# Designing a nanobody against a bacterial monooxygenase

Target, a bacterial monooxygenase: MTTERVFMTDAVEYDAVGPIMRSGDIADAVIDAVAEDNPGRDVYVTDRGDYLHIHTLMDCRLTRASLERNLGRSYDLSMLEIEMPSFAGRMQTSDKEYRWYLKS

Starting nanobody, numbered sequentially along the chain: QLQLQESGPGLVKPSETLSLTCTVSGGSVSSSGYEWGWIRQPPGKGLEWIGDIDSRGIADYNPSLENRVTISVDTSKNQFSLKLSSVTAADTAVYYCARFARITESAYIMDVRGQGTLVTVSS

Computed backbone of the complex, before any changes:
Amino acid sequence: MTTERVFMTDAVEYDAVGPIMRSGDIADAVIDAVAEDNPGRDVYVTDRGDYLHIHTLMDCRLTRASLERNLGRSYDLSMLEIEMPSFAGRMQTSDKEYRWYLKS
Amino acid sequence: QLQLQESGPGLVKPSETLSLTCTVSGGSVSSSGYEWGWIRQPPGKGLEWIGDIDSRGIADYNPSLENRVTISVDTSKNQFSLKLSSVTAADTAVYYCARFARITESAYIMDVRGQGTLVTVSS
Repeated sequence: MTTERVFMTDAVEYDAVGPIMRSGDIADAVIDAVAEDNPGRDVYVTDRGDYLHIHTLMDCRLTRASLERNLGRSYDLSMLEIEMPSFAGRMQTSDKEYRWYLKS
Repeated sequence: QLQLQESGPGLVKPSETLSLTCTVSGGSVSSSGYEWGWIRQPPGKGLEWIGDIDSRGIADYNPSLENRVTISVDTSKNQFSLKLSSVTAADTAVYYCARFARITESAYIMDVRGQGTLVTVSS
């Protein structure tokens, strides 16, 4: 299955949820990991200069396993805080994943 | 220009209640279109959303914590607060207060975050 990345300047206004990341190698890997963790959903990347909005509609998962695979090394999810100053939606976390979702 | 500052004890004994206050300056806790809330990061763990409260006083909590958490607003002091009861060592974390701006009816973005304050749960 091929997951397409869609770069949209307008997507943030519509029920988009997910992390807001500092630009860099971690954010690049997060884009790929989100694509893998949300099959069948478009991944929207909006470049706001110093920060990237990496979102899917309504529900966005990011797993440790997919992030590590795309980085090519171990990466504790605790380190993500340094690279993720904000997020859209509600956030649920565990040892193995982050998930963003709409407020019901 | 909006600023958020956490305050409260840095050490809490097990089984007691963790209590923190966030003081808002450069804006009002009563402003519509915003929610006021708390996130935390335990040592070696990812960020965890705790909950938030809107201008009407309606709170929304992380299901994993909802039995132990209360968030409230004091408009006369322009503050909002967190109480987390029956704490254990697992509640040791850096706690941040935050403002969440509404993008749509159901979607919010955290647009302001405090500096954070470490709370240690220890005998």

All structures and effects described here are model predictions, untested by experiment.

## Phe100Thr/Ser106Asn/Asp111Thr

Changing the binder's CDR3 loop by Phe100Thr/Ser106Asn/Asp111Thr is predicted to weaken binding. In the baseline, Phe100 rests against target Phe87, while Ser106 touches target Leu102 and pairs backbones with target Lys103. The new design cannot be placed reliably. Losing the aromatic ring may matter, but no change is isolated.

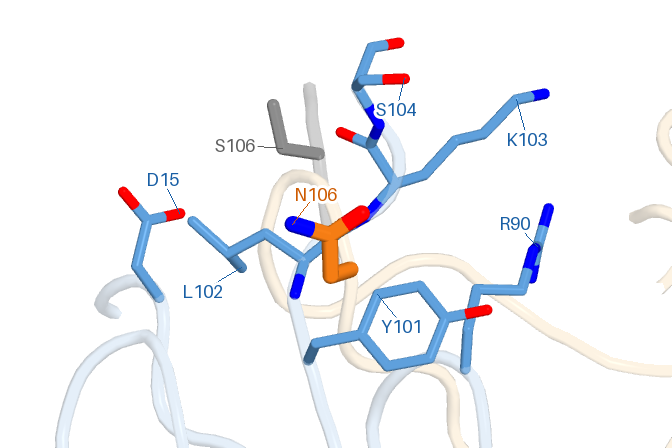
Ser106Asn overlaid on the baseline pose near target Leu102 and Lys103, with the old side chain gray, the new one orange and target residues blue. Throughout, dashed lines are the polar contacts of just the one model drawn; only those that persist from model to model count as bonds in the text.

## Glu35Trp/Ala107Gln

Glu35Trp/Ala107Gln is predicted to be tolerated, and the baseline stays. In CDR1, Trp35 gives up the glutamate's salt bridges to target Arg90 and Lys103. In CDR3, Gln107 hydrogen-bonds to the backbone of target Ala16, which alanine only grazes. The loss and gain may offset each other.

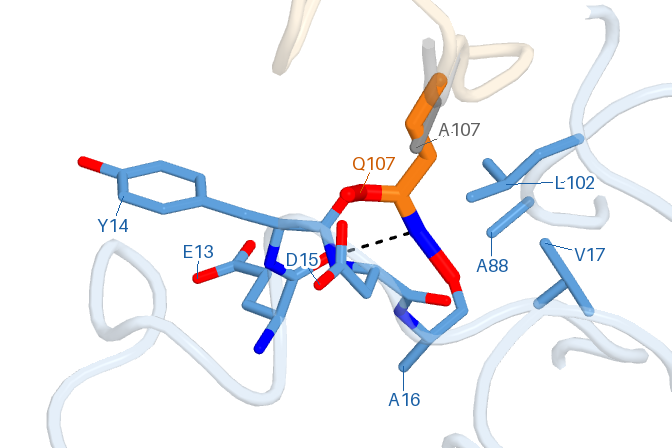
Ala107Gln beside target Tyr14, Asp15 and Ala16.

## Asp52Lys/Asp60Tyr/Ser106Tyr

With Asp52Lys/Asp60Tyr/Ser106Tyr, predicted binding is weaker. Both CDR2 aspartates form salt bridges with target Arg90 in the baseline. Removing them and putting a positive lysine near that arginine is a plausible cost, although the new arrangement is uncertain and Tyr106 may contribute.

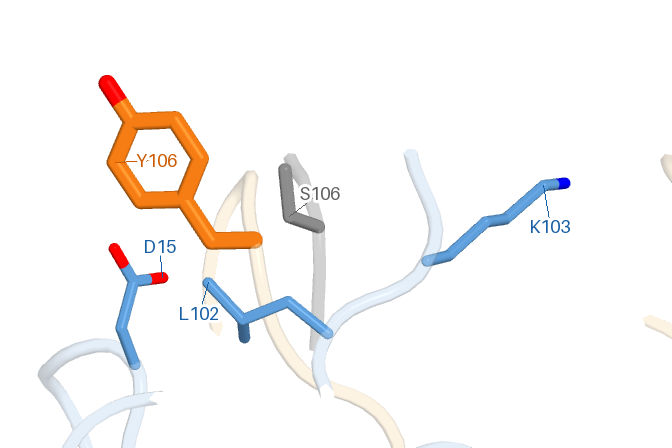
Ser106Tyr overlaid on the baseline pose, with target Asp15, Leu102 and Lys103.

## Ser106Gly/Met110Gly

Ser106Gly/Met110Gly is computed to be unfavorable. Met110 in CDR3 lies against target Ser86 and Phe87 and hydrogen-bonds to them through its backbone. No dependable pose emerges for this design. Glycines remove side-chain packing and add flexibility, which could loosen the loop's backbone pairing.

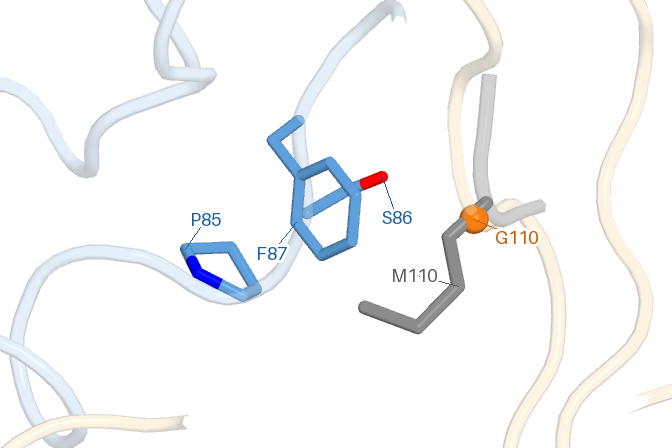
Met110Gly overlaid on the baseline pose, with target Pro85, Ser86 and Phe87.

## Phe100Trp

Phe100Trp leaves predicted binding about the same and is not kept. Tryptophan leans on target Phe87 as phenylalanine does, suggesting that this site has room for a larger aromatic ring but gains little from it.

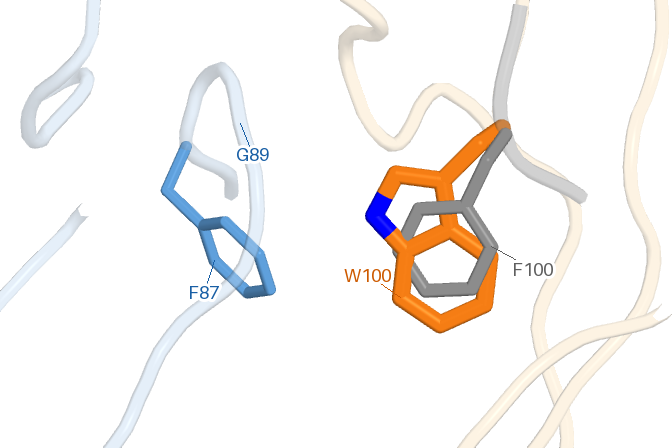
Phe100Trp beside target Phe87 and Gly89.

## Met110His

Met110His is predicted to be damaging. Methionine's contacts with target Ser86 and Phe87 give way to an uncertain complex. A rigid, polar ring probably fits this surface less well than a flexible, nonpolar chain.

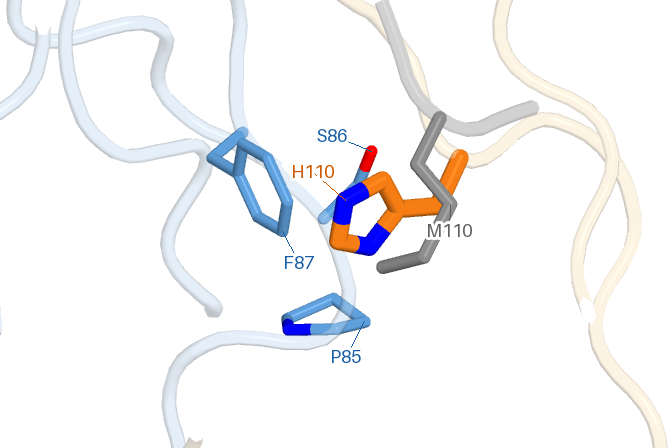
Met110His overlaid on the baseline pose, near target Ser86 and Phe87.

## Thr104Ala/Ser106Leu

Thr104Ala/Ser106Leu is predicted to strengthen binding and becomes the baseline. Ala104 gives up threonine's packing with target Tyr14 and hydrogen bond to target Asp15, and simply rests against Asp15. Leu106 keeps the contacts with target Leu102 and Lys103 while also touching Asp15.

The backbones of binder Glu105 and Leu106 now hydrogen-bond to that aspartate. This reseating of CDR3 may outweigh bringing the negative Glu105 near it, though neither change can be credited alone.

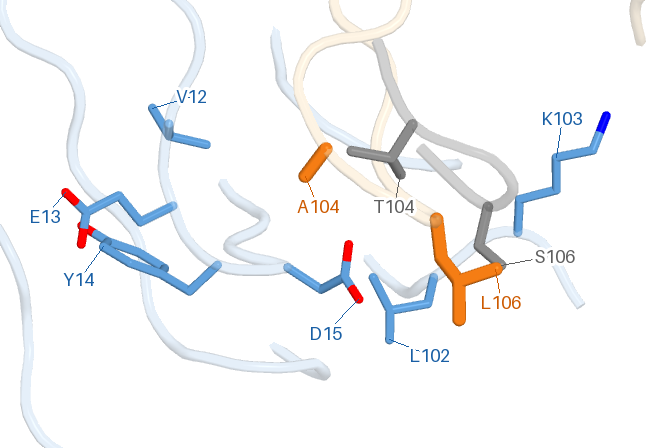
Thr104Ala/Ser106Leu among target Tyr14, Asp15, Leu102 and Lys103.

## Ala107His/Asp111Trp

Predicted binding is much weaker with Ala107His/Asp111Trp. In the new baseline, the Ala107 backbone bonds to target Asp15, and Asp111 only brushes target Arg5 and Val6. The bulky rings might disturb CDR3, but without a trustworthy pose the cause remains open.

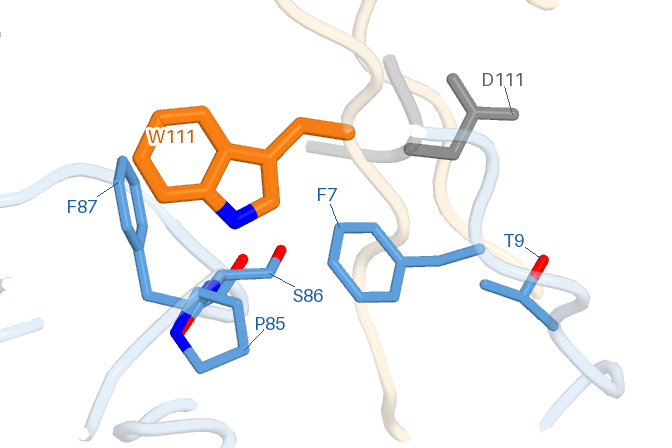
Asp111Trp overlaid on the baseline pose, with target Phe7, Thr9, Ser86 and Phe87.

## Met110Val

Met110Val is computed to be strongly unfavorable. The design has no reliable placement, even though valine is nonpolar like methionine. Being shorter and branched next to the backbone, it may fail to reach target Ser86 and Phe87, or may strain the backbone hydrogen bonds there.

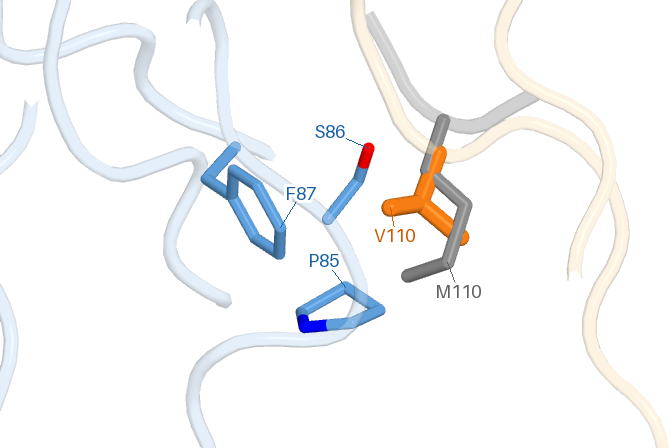
Met110Val beside target Pro85, Ser86 and Phe87.

## Ala104Lys

Ala104Lys is predicted to weaken binding. Lysine lies against target Glu13 instead of Asp15, forming no salt bridge with either. Binder Glu105 moves away from target Asp15, and binder Leu106 loses its backbone pairing with target Lys103, which may be the more important cost.

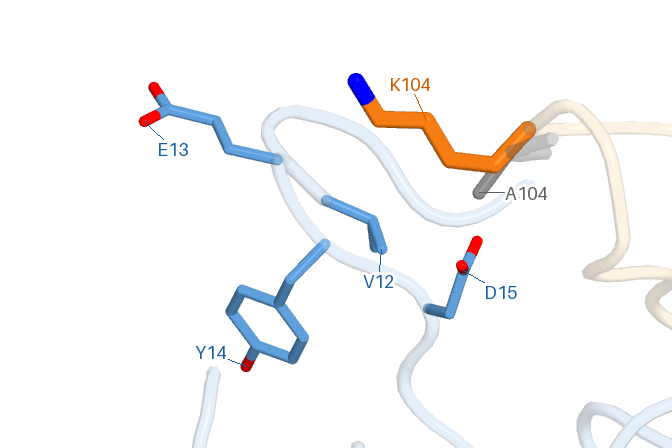
Ala104Lys near target Glu13, Tyr14 and Asp15.

## Asp54Trp

The CDR2 change Asp54Trp is predicted to be damaging. Aspartate only skims target Lys103, and tryptophan finds no lasting partner, so direct contacts do not explain the result.

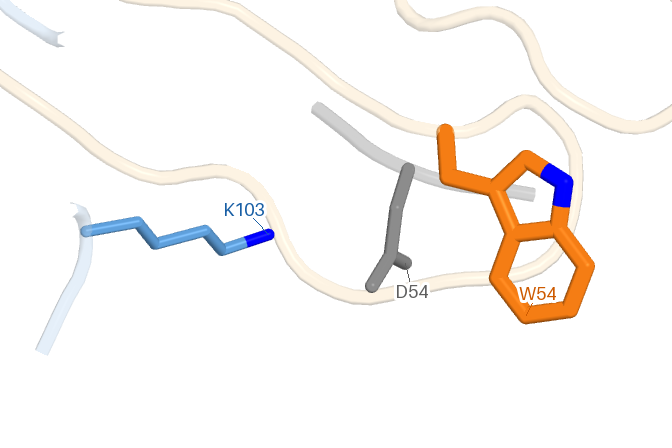
Asp54Trp with target Lys103.

## Glu35Tyr/Ala104Thr

Glu35Tyr/Ala104Thr makes predicted binding much weaker. It removes the charge that pairs with target Arg90 and Lys103 and enlarges the residue touching target Asp15. The resulting pose is unreliable, and the size of the drop is unexplained, since an earlier design tolerates tryptophan at binder position 35 alongside Thr104.

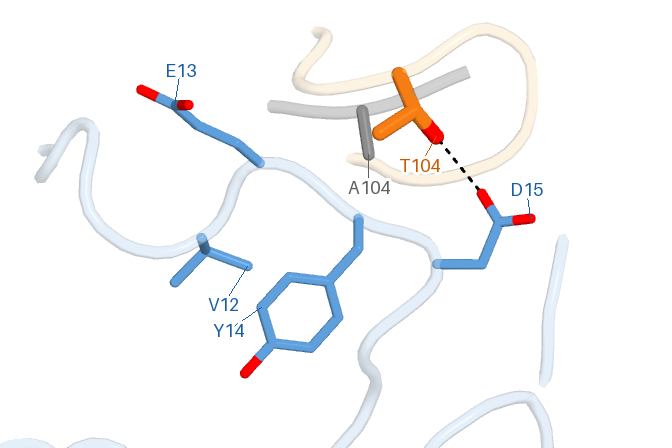
Ala104Thr beside target Val12, Glu13, Tyr14 and Asp15.

## Phe100Lys/Ala104His/Leu106Tyr

Phe100Lys/Ala104His/Leu106Tyr is predicted to be severely damaging. A charge replaces the ring against target Phe87, and larger rings replace the side chains against target Asp15 and Leu102. Any of these could upset CDR3 packing, but the modelled complex is too uncertain to show which.

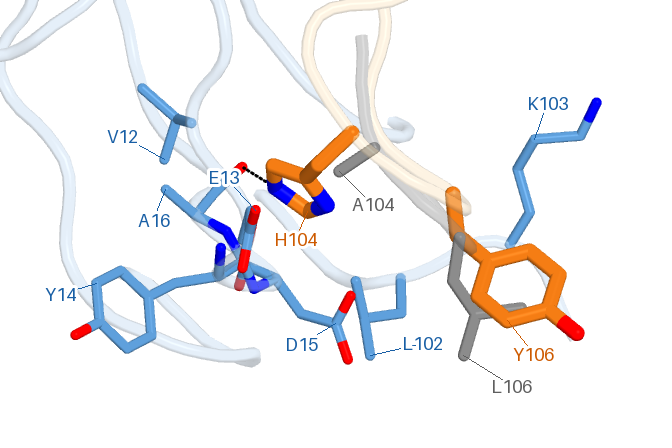
Ala104His/Leu106Tyr among target Tyr14, Asp15, Leu102 and Lys103.

## Glu35Ala/Tyr108Asp

Glu35Ala/Tyr108Asp is computed to be neutral, so the baseline stands. Ala35 loses the salt bridges to target Arg90 and Lys103, but Asp108 in CDR3 takes them over while keeping the backbone bond to target Gly89. This basic patch appears to accept a negative charge from either loop.

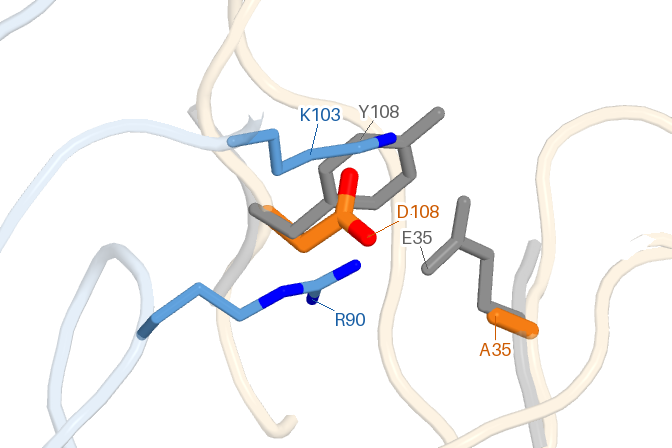
Glu35Ala/Tyr108Asp with target Arg90 and Lys103.

## Glu35Ala/Ala104Thr/Tyr108Met

Glu35Ala/Ala104Thr/Tyr108Met is predicted to be tolerated but is not carried forward. The Glu35 salt bridges disappear, and Met108 keeps the backbone bond to target Gly89 without tyrosine's packing against target Lys103. Thr104 touches target Tyr14 and hydrogen-bonds to target Asp15, which loses its bonds to binder Glu105 and Leu106. Binder Asp60 gains packing against target Arg90. The Glu35 bridges thus seem dispensable here, even without a replacement acid.

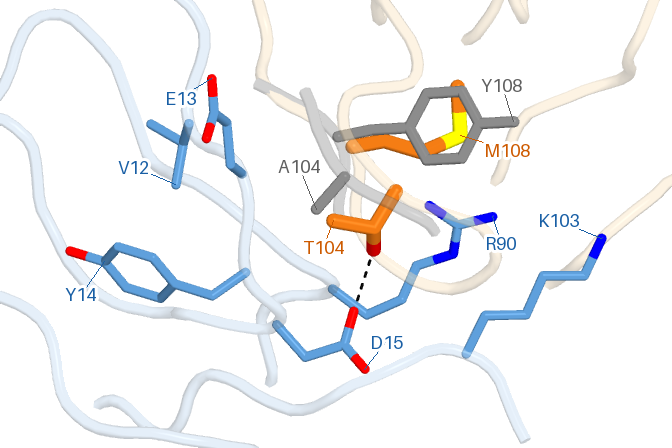
Ala104Thr/Tyr108Met with target Tyr14, Asp15, Arg90 and Lys103.

## Ala104Thr/Ala107Gly

For Ala104Thr/Ala107Gly, predicted binding is weaker. Both new residues make only glancing contact, and binder positions 105 to 107 lose their backbone bonds to target Asp15. Glycine may slacken the loop, a cost that a new salt bridge from binder Asp60 to target Lys103 apparently does not cover.

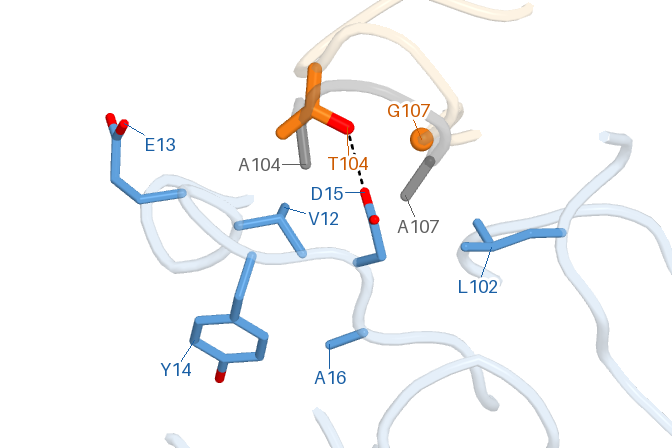
Ala104Thr/Ala107Gly near target Tyr14, Asp15 and Leu102.

## Ala107Asn

Ala107Asn is predicted to be highly advantageous and becomes the baseline. Where alanine offers a backbone bond to target Asp15, asparagine hydrogen-bonds to the backbones of target Tyr14, Ala16 and Gly89 and rests against Leu102. Its compact amide can both donate and accept hydrogen bonds, and linking these separate target segments probably explains the gain.

Nearby, binder Ala104 shifts from target Asp15 to Tyr14, and binder Glu105 leaves Asp15, losing a hydrogen bond but easing like-charge crowding. Binder Asp60 and Leu106 gain packing against target Lys103.

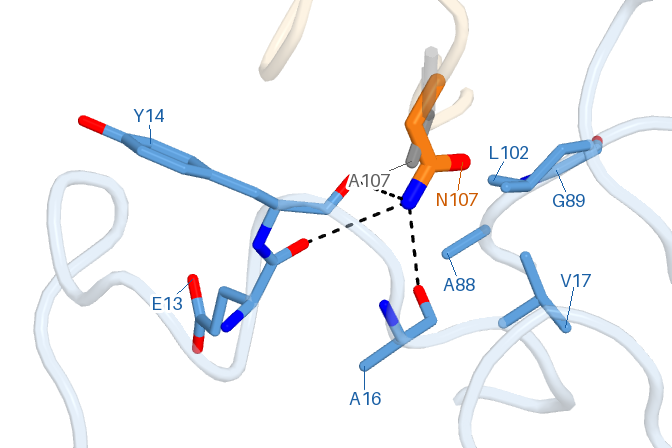
Ala107Asn among target Tyr14, Ala16, Gly89 and Leu102.

## Ala59Thr/Tyr108Val/Met110Leu

Predicted binding is stronger with Ala59Thr/Tyr108Val/Met110Leu, and all three changes are kept. Val108 trades tyrosine's packing against target Arg90 and Lys103 for contact with Gly89, retaining the backbone bond there. Leu110 preserves methionine's contacts with target Ser86 and Phe87, perhaps because it is longer than valine and branches farther out. Binder position 59, in CDR2, has no persistent contact before or after.

Binder Asp60 moves its packing from target Lys103 to Arg90, and binder Arg102 approaches the like-charged Lys103. The gain cannot be assigned to one change.

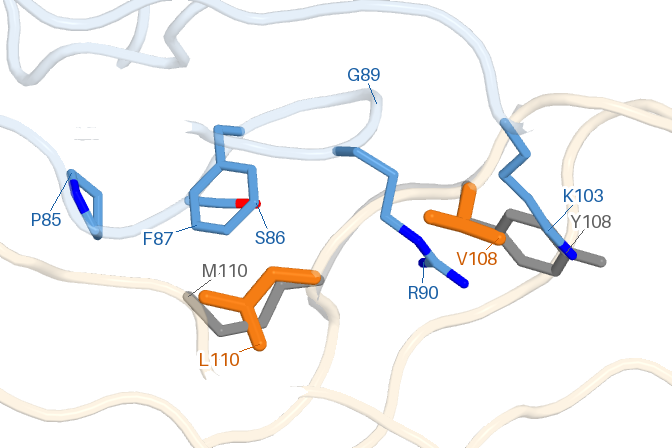
Tyr108Val/Met110Leu with target Ser86, Phe87, Gly89, Arg90 and Lys103.

## The resulting nanobody

The best design carries Ala59Thr/Thr104Ala/Ser106Leu/Ala107Asn/Tyr108Val/Met110Leu. Its interface is modelled with confidence, and its predicted binding is much stronger than that of the start.

Final sequence: QLQLQESGPGLVKPSETLSLTCTVSGGSVSSSGYEWGWIRQPPGKGLEWIGDIDSRGITDYNPSLENRVTISVDTSKNQFSLKLSSVTAADTAVYYCARFARIAELNVILDVRGQGTLVTVSS

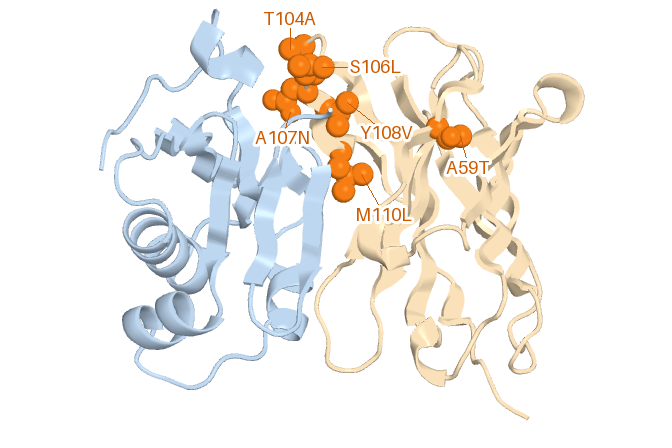
The whole final complex, with the target pale blue, the binder pale orange and side chains that differ from the start as orange spheres.

## What this target wants

The predictions favor a CDR3 that pairs its backbone with target Lys103, Gly89 and Phe87 through binder positions 106, 108 and 110. The clearest side-chain gain comes from asparagine at 107, which bonds to the target backbone. Position 110 suits methionine or leucine, position 100 accepts phenylalanine or tryptophan against target Phe87, and Ile109 covers target Ile20. Ala104 with Leu106 is favored as a pair, while position 108 accepts varied side chains.

Around this loop, the predictions favor keeping binder Asp52 and Asp60 near target Arg90, with Glu35 replaceable in some settings. The framework, left unvaried, adds salt bridges from Lys45 and Arg113 to target Asp95 and Glu81, respectively, plus packing from Leu47 and Trp49.

The single changes to avoid in the binder are valine or histidine at 110, lysine at 104 and tryptophan at 54. Glycines or several new bulky rings in CDR3 are also predicted to be unfavorable, though that evidence comes only from combined changes.